Side-chain replacements in a minibinder against glutathione-dependent peroxiredoxin

The target was glutathione-dependent peroxiredoxin, with this sequence: MTIAVGERLPEGSLKKASPEGAEDVQVKDFFAGRKVVLFGVPGAFTPTCSTNHLPGFVENYDNILERGVDEIAVLSVNDHHVMGAWARFTGAEEKITFLADGNGAFTKALGLEADLSVAGLGVRSSRFSMLVEDGVVKELNVEDSPGKAEKSGAAKILEQI

The starting binder had this sequence: SLAADIRRLEREAERLKAKYRRGGKLEAEFEFGARVAELFLKYGDEALPDLKRITNEFARFIRSQ

Predicted complex (target, then binder):
Amino acid sequence: MTIAVGERLPEGSLKKASPEGAEDVQVKDFFAGRKVVLFGVPGAFTPTCSTNHLPGFVENYDNILERGVDEIAVLSVNDHHVMGAWARFTGAEEKITFLADGNGAFTKALGLEADLSVAGLGVRSSRFSMLVEDGVVKELNVEDSPGKAEKSGAAKILEQI
Amino acid sequence: SLAADIRRLEREAERLKAKYRRGGKLEAEFEFGARVAELFLKYGDEALPDLKRITNEFARFIRSQ
Repeated sequence: MTIAVGERLPEGSLKKASPEGAEDVQVKDFFAGRKVVLFGVPGAFTPTCSTNHLPGFVENYDNILERGVDEIAVLSVNDHHVMGAWARFTGAEEKITFLADGNGAFTKALGLEADLSVAGLGVRSSRFSMLVEDGVVKELNVEDSPGKAEKSGAAKILEQI
Repeated sequence: SLAADIRRLEREAERLKAKYRRGGKLEAEFEFGARVAELFLKYGDEALPDLKRITNEFARFIRSQ
């Protein structure tokens, strides 16, 4: 079941990744008392994620934070080594927090998994964006297809903040 | 060499565009991404301009479909 607006984020553990390393973070602690824009991508380094979805949030970073958002984070079912390299590749590490969900457990708990096993790609994240306040989902935008970055983009979430 | 590996990536990108057109869209994106990641890990910042250029070209192709 996909998480609904008004629900609290499930518990979970993620790795906050950078080019220099990673640290464990608890979902409860990461979101506590904060207003966070979280977006999810099917996979680091893919062209749509790298050139469209993530750059949209980088370009709108100041506008989003001016609306009272404390942090913008990206979630992907990738190990923290890949996420750290991707942070460097995109140049976004000073604006976007990179959250690795390497075993996909948090993505599955959200009900936002995309099963790409037929393609040999395992279970990945749907493309989505959400606004979270103190661990409670306030807005959720999920793409109908993982290849599109339209309703889950920064422009949409900016209208909803 | 970096130059040789970049030329190889450019040829493979053309093959992956054809795969994309035939309906293997996610597979083509992930395979392309894996090749970019491989070269970035091998060469680091030295490869960054070429890898970004080729990634942008592939994304432009996707948008044109």

Nothing here was measured; every structure and outcome is a computed prediction.

When L51->V and K52->L were put into the starting binder, the first parent, predicted affinity fell sharply. Both positions lay in the binder's third helix. V51 packed against target F89, which L51 had only grazed. L52 also lay against F89 but could not replace the lysine's hydrogen bond to its backbone. That missing bond was a plausible cause, though neither replacement was tested alone.

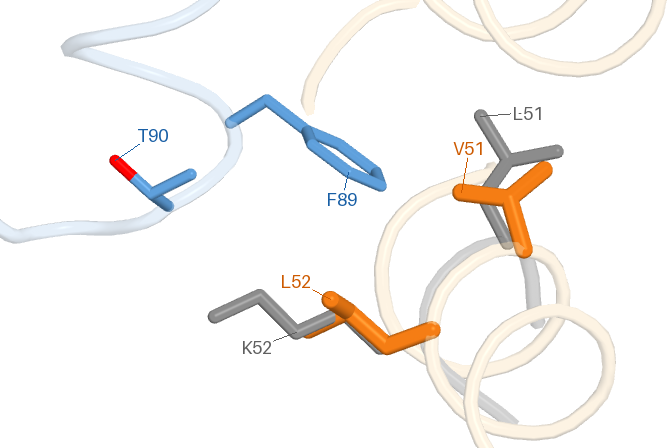
Binder K52->L and L51->V beside target F89 and T90, with old side chains in gray, new ones in orange and target residues in blue. In every panel, a dashed line is a polar contact in that particular model; only those that persist from model to model count as bonds in the text.

Versus the parent, the mutant with E29->L and V36->W, in the second helix, was predicted to bind far worse. Binder E29 had rested on target P47 and hydrogen-bonded to the side chain and backbone of T48, while binder V36 had fitted against target F45 and F89. The mutant could not be placed reliably, so its contacts were unknown. A leucine side chain cannot make those bonds, and tryptophan may have been too large for the valine's space.

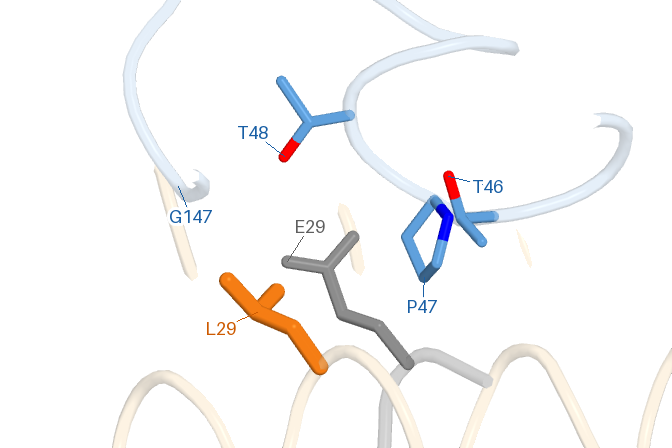
Binder E29->L with target T46, P47, T48 and G147.

Swapping in L26->I left the binder about equally good in the prediction, and the parent was retained. Either side chain at this second-helix position lay against target L116 and P146, suggesting that this nonpolar patch tolerated a change in branching. New contacts from binder L51 to target F89 and binder T55 to target T51 brought no evident benefit.

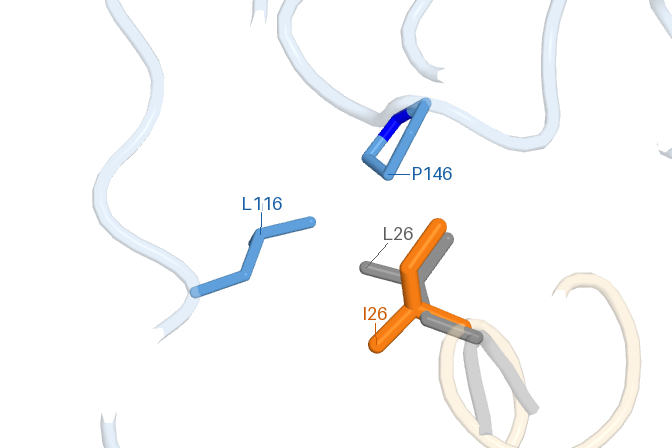
Binder L26->I beside target L116 and P146.

The mutant carrying F30->W and K52->R was computed to bind less strongly than the parent. Binder F30, in the second helix, had nestled among target P42, G43, T46, L116, L121 and R124; tryptophan kept all but L116. Binder R52 preserved the lysine's contacts and added a hydrogen bond to the backbone of target R88. A poorer fit of the larger ring seemed the likelier explanation, but the pair did not establish it.

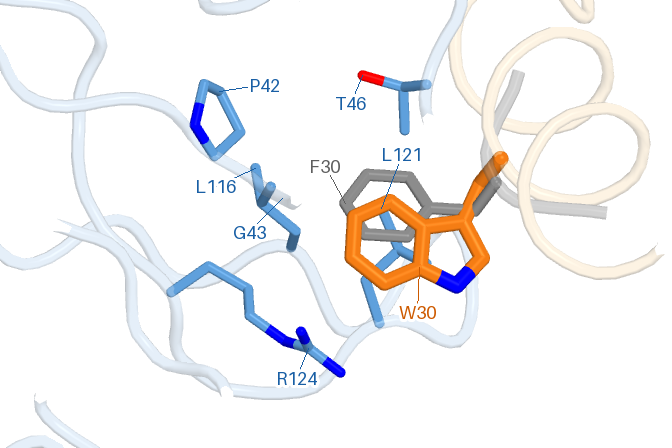
Binder F30->W among target P42, G43, T46, L116, L121 and R124.

Together, A3->P and A59->V disfavored modelled binding. Position 3, in the binder's first helix, made no lasting target contact either way. In the third helix, V59 kept the alanine's contact with target T51 and reached P47, while binder I62 lost its hold on that proline. The branched valine may have crowded the site, although an effect of binder P3 on its helix could not be excluded.

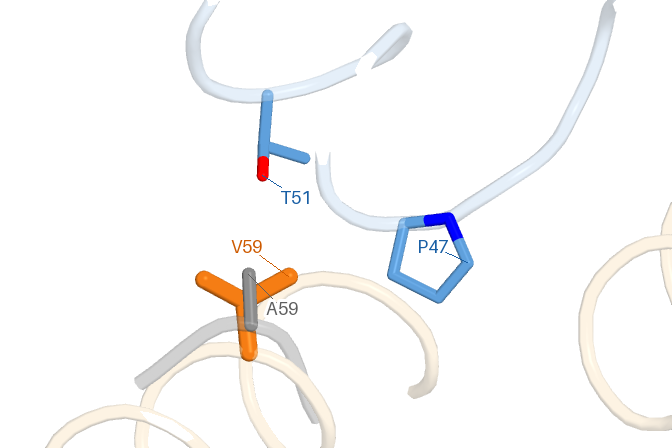
Binder A59->V beside target P47 and T51.

When K52->R and R63->F went into the binder, predicted affinity rose, and this mutant became the parent. Binder R52 hydrogen-bonded to the backbones of target R88 and F89, as arginine's several donor groups allow, though it brought its positive charge near that of R88. Toward the end of the third helix, R63 had only brushed target T51, whereas F63 packed against target N52. Either replacement could have supplied the gain. The presence of R52 here also made W30 the stronger suspect in the earlier pairing.

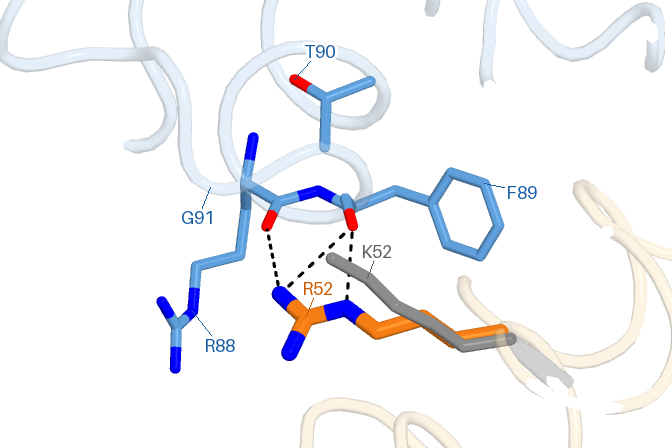
Binder K52->R with target R88, F89, T90 and G91.

Compared with this new parent, the mutant with E27->K and A59->D was predicted to bind worse. Binder E27, in the second helix, had leaned on target A119, which lysine scarcely reached, although binder L26 picked up that contact. D59 added a hydrogen bond to target T51, but binder F30 lost target R124 and binder F63 lost target N52. The new bond may not have repaid the lost packing and the cost of drawing a carboxylate out of water.

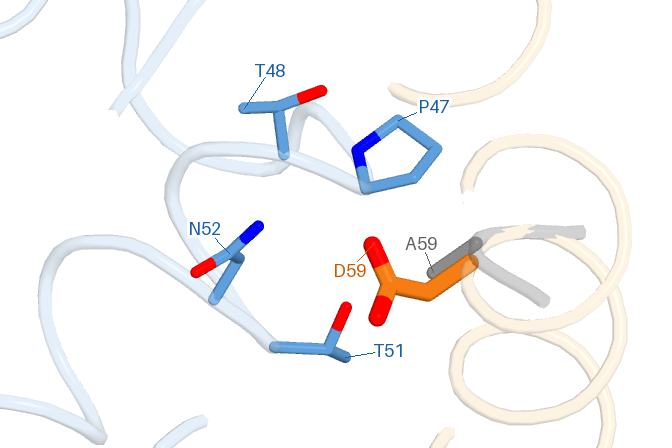
Binder A59->D with target P47, T48, T51 and N52.

Swapping in L26->F left expected binding about the same, so the leucine stayed. The ring met target L116 and P146, just as leucine and isoleucine had. This position apparently accepted nonpolar side chains of several shapes without rewarding extra size.

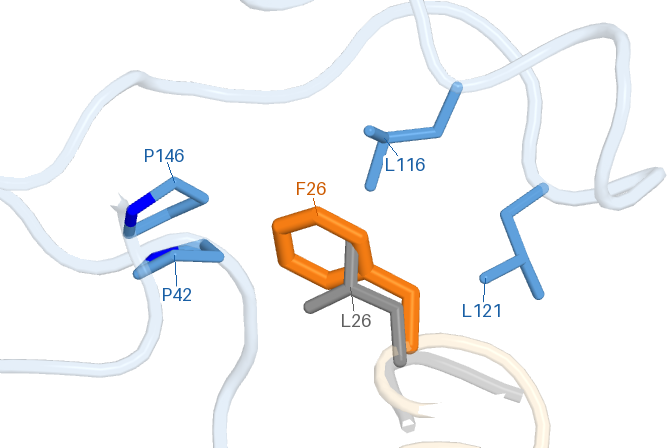
Binder L26->F near target P42, L116, L121 and P146.

The I62->W mutant was modelled as binding less strongly than the parent. Binder I62, in the third helix, had sat against target P47; tryptophan gave that up and only skimmed T48. Binder E29 gained packing against target T48, evidently without compensating. This lone replacement suggested that the proline ring was better served by a compact aliphatic partner at position 62.

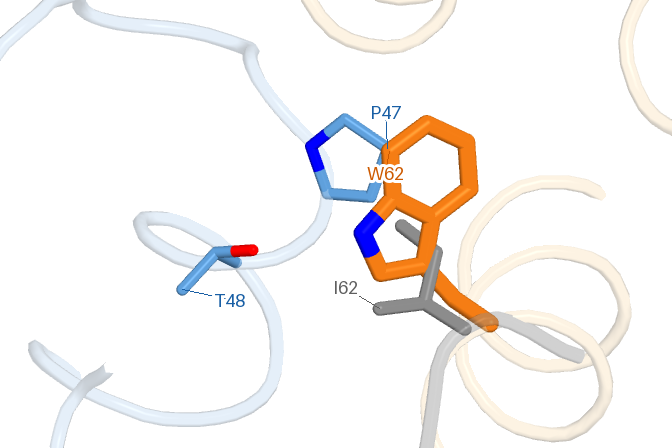
Binder I62->W beside target P47 and T48.

L41->F, within the binder's second helix, favored predicted binding and was carried forward. Leucine had hardly reached target A85, whereas phenylalanine packed against both V82 and A85. The larger ring probably closed a gap and covered these small nonpolar side chains on a target helix.

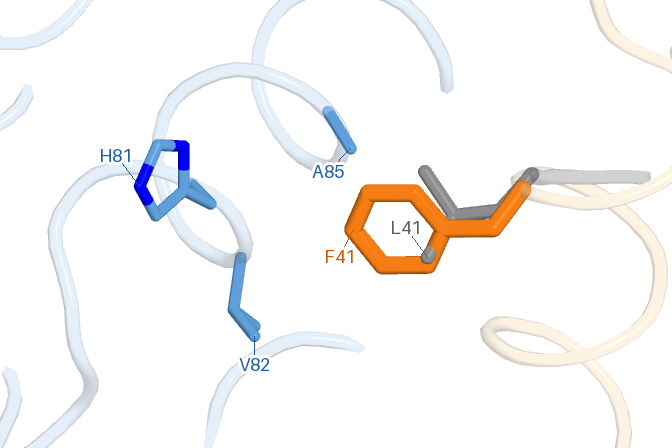
Binder L41->F with target H81, V82 and A85.

When A37->S and L48->M were put into the updated parent, computed affinity fell. Binder S37, in the second helix, still touched target F45, but set a hydroxyl against a nonpolar ring. In the third helix, M48 lay against target R88 instead of F89. Binder R52 lost both its bond to the target R88 backbone and its closeness to that residue's charge. Binder T55 shifted from target F89 to P47, while binder L51 gained F89. Either the added polarity or this rearrangement could have been responsible.

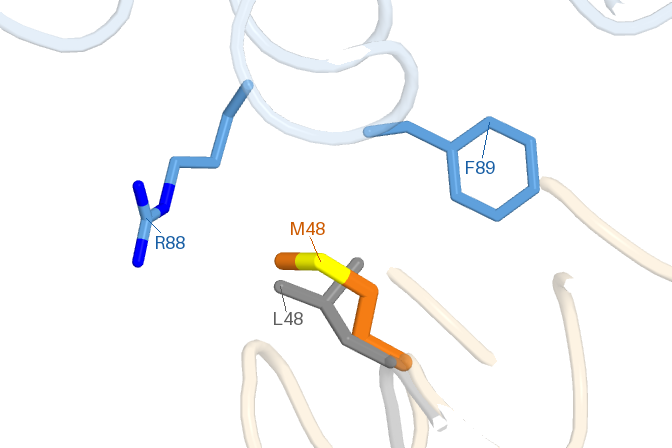
Binder L48->M beside target R88 and F89.

Versus the parent, F41->N was predicted to bind worse. The short, polar asparagine made no persistent contact where the ring had covered target V82 and A85. Taken with the leucine comparison, this supported the inference that binder position 41 benefited from a large nonpolar side chain.

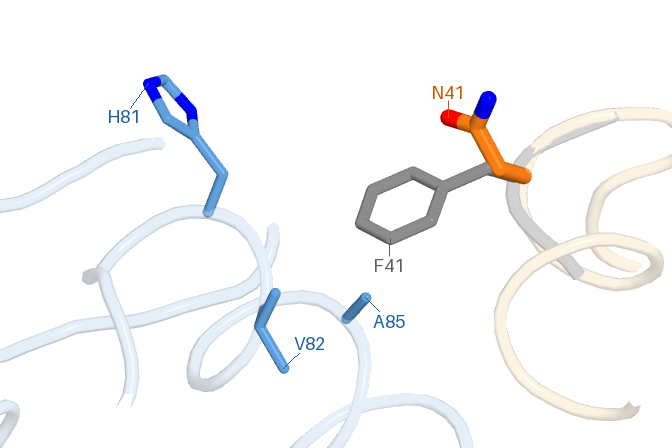
Binder F41->N with target H81, V82 and A85.

Swapping in G24->N and T55->Y left a weaker binder in the prediction. Position 24, in a binder loop, had no stable target contact before or after. In the third helix, T55 had touched target F89 alone. Tyrosine also reached target F45, T46, P47 and S50, hydrogen-bonding to S50 and the backbones of F45 and T46. These richer contacts did not explain the decline; strain around the ring or the loss of a flexible loop glycine might have.

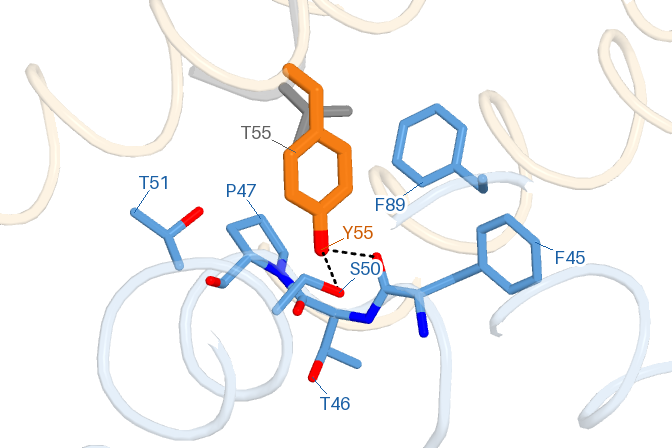
Binder T55->Y among target F45, T46, P47, S50, T51 and F89.

The D45->G mutant was expected to bind less strongly than the parent. Binder D45, in the third helix, had formed a salt bridge with target R88, and glycine offered nothing in its place. Binder T55 also lost target F89, and binder R52 no longer sat close to the charge of R88. The missing bridge was the simplest explanation, although glycine can also loosen a helix.

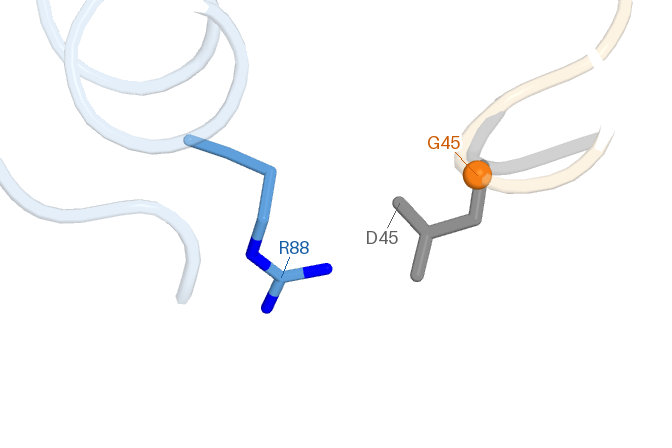
Binder D45->G beside target R88.

R52->K and A59->E, within the binder's third helix, strongly disfavored predicted binding. Lysine kept the bond to the backbone of target F89 and touched T90, but lost the bond to R88. Glutamate spread across target P47, T51 and N52, hydrogen-bonding to N52, while binder T55 moved from target F89 to P47 and T51. A long, charged side chain at position 59 may have forced the helix to sit differently, but its share of the loss was not isolated.

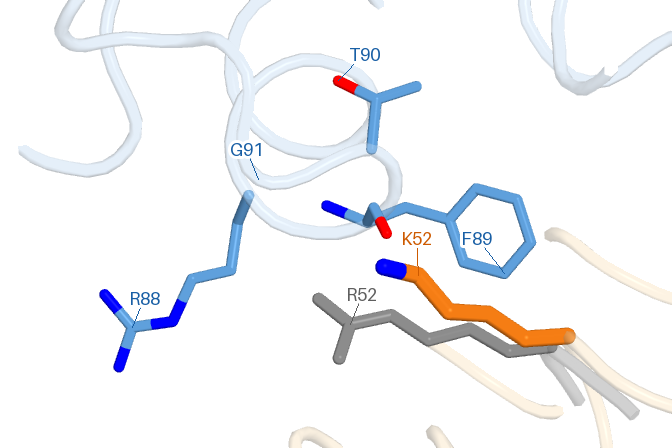
Binder R52->K with target R88, F89, T90 and G91.

When L51->F was put into the binder, modelled affinity fell. The ring made only glancing contact with target F89, like the leucine before it, and binder T55 traded target F89 for P47. The added bulk seemed to disturb nearby packing without contributing any of its own.

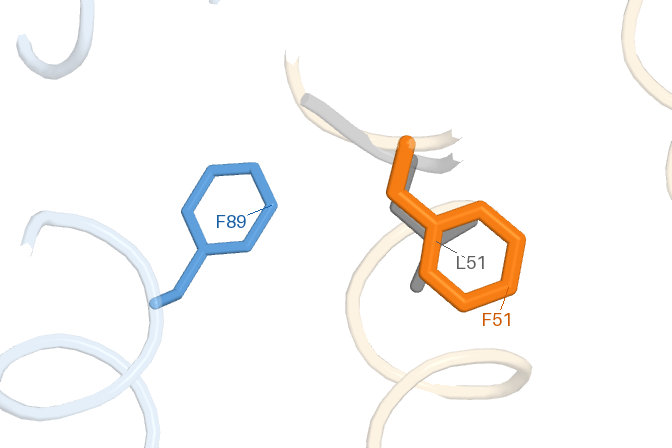
Binder L51->F beside target F89.

Versus the parent, the mutant with K19->M and A59->G was predicted to bind better, and both replacements were kept. Position 19, in the binder's first helix, had no sustained target contact as either residue, and G59 only grazed target T51, where alanine had packed. The contacts did not account for the gain. Since every mutant with a larger residue at 59 had fared worse, glycine may have relieved crowding, but each of those carried a second replacement, and M19 might have helped the binder's own fold.

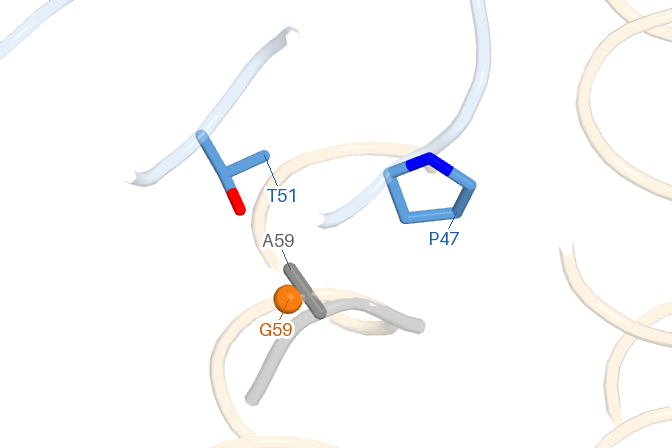
Binder A59->G beside target P47 and T51.

That mutant was the best design overall, combining K19->M, L41->F, K52->R, A59->G and R63->F. It was predicted to bind far better than the starting binder, with a confidently modelled interface. Its sequence was: SLAADIRRLEREAERLKAMYRRGGKLEAEFEFGARVAELFFKYGDEALPDLRRITNEFGRFIFSQ

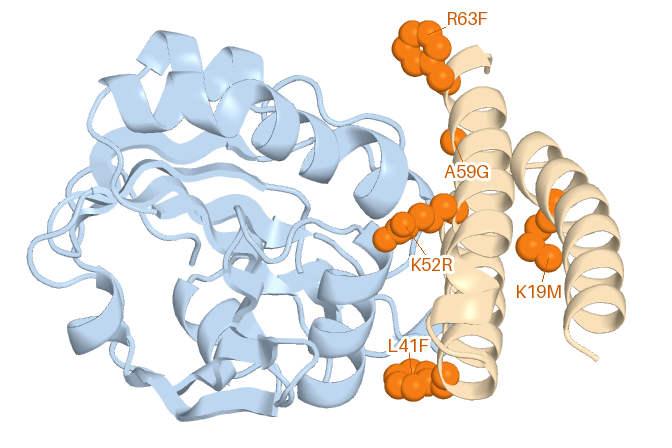
The whole final complex, with the target in pale blue, the binder in pale orange and the side chains that differ from the start as orange spheres.

The predictions favored a largely nonpolar face built from the binder's second and third helices. Binder V36, A37, F40, L48 and T55 together covered target F45 and F89, while binder F32, F58 and I62 surrounded target P47. Binder F30 filled the site lined by target P42, L116 and L121, and leucine, isoleucine or phenylalanine served about equally at binder position 26. Binder F41 gave the only gain traceable to one replacement and rested on target A85 in the final complex. Binder F63 ended up against target K148 instead of N52, so its role was less certain.

Around that face, the predictions favored specific polar partners: binder E29 bonding to target T48, binder D45 pairing with target R88, and binder R52 reaching the backbones of target R88 and F89. They disfavored removing the aspartate, placing a short polar residue at binder position 41, or putting bulky rings at 51 or 62. More tentatively, because the evidence came from paired replacements, they favored keeping binder position 59 very small and uncharged, keeping 37 nonpolar, and avoiding leucine at 29 or 52, tryptophan at 30 or 36, and tyrosine at 55.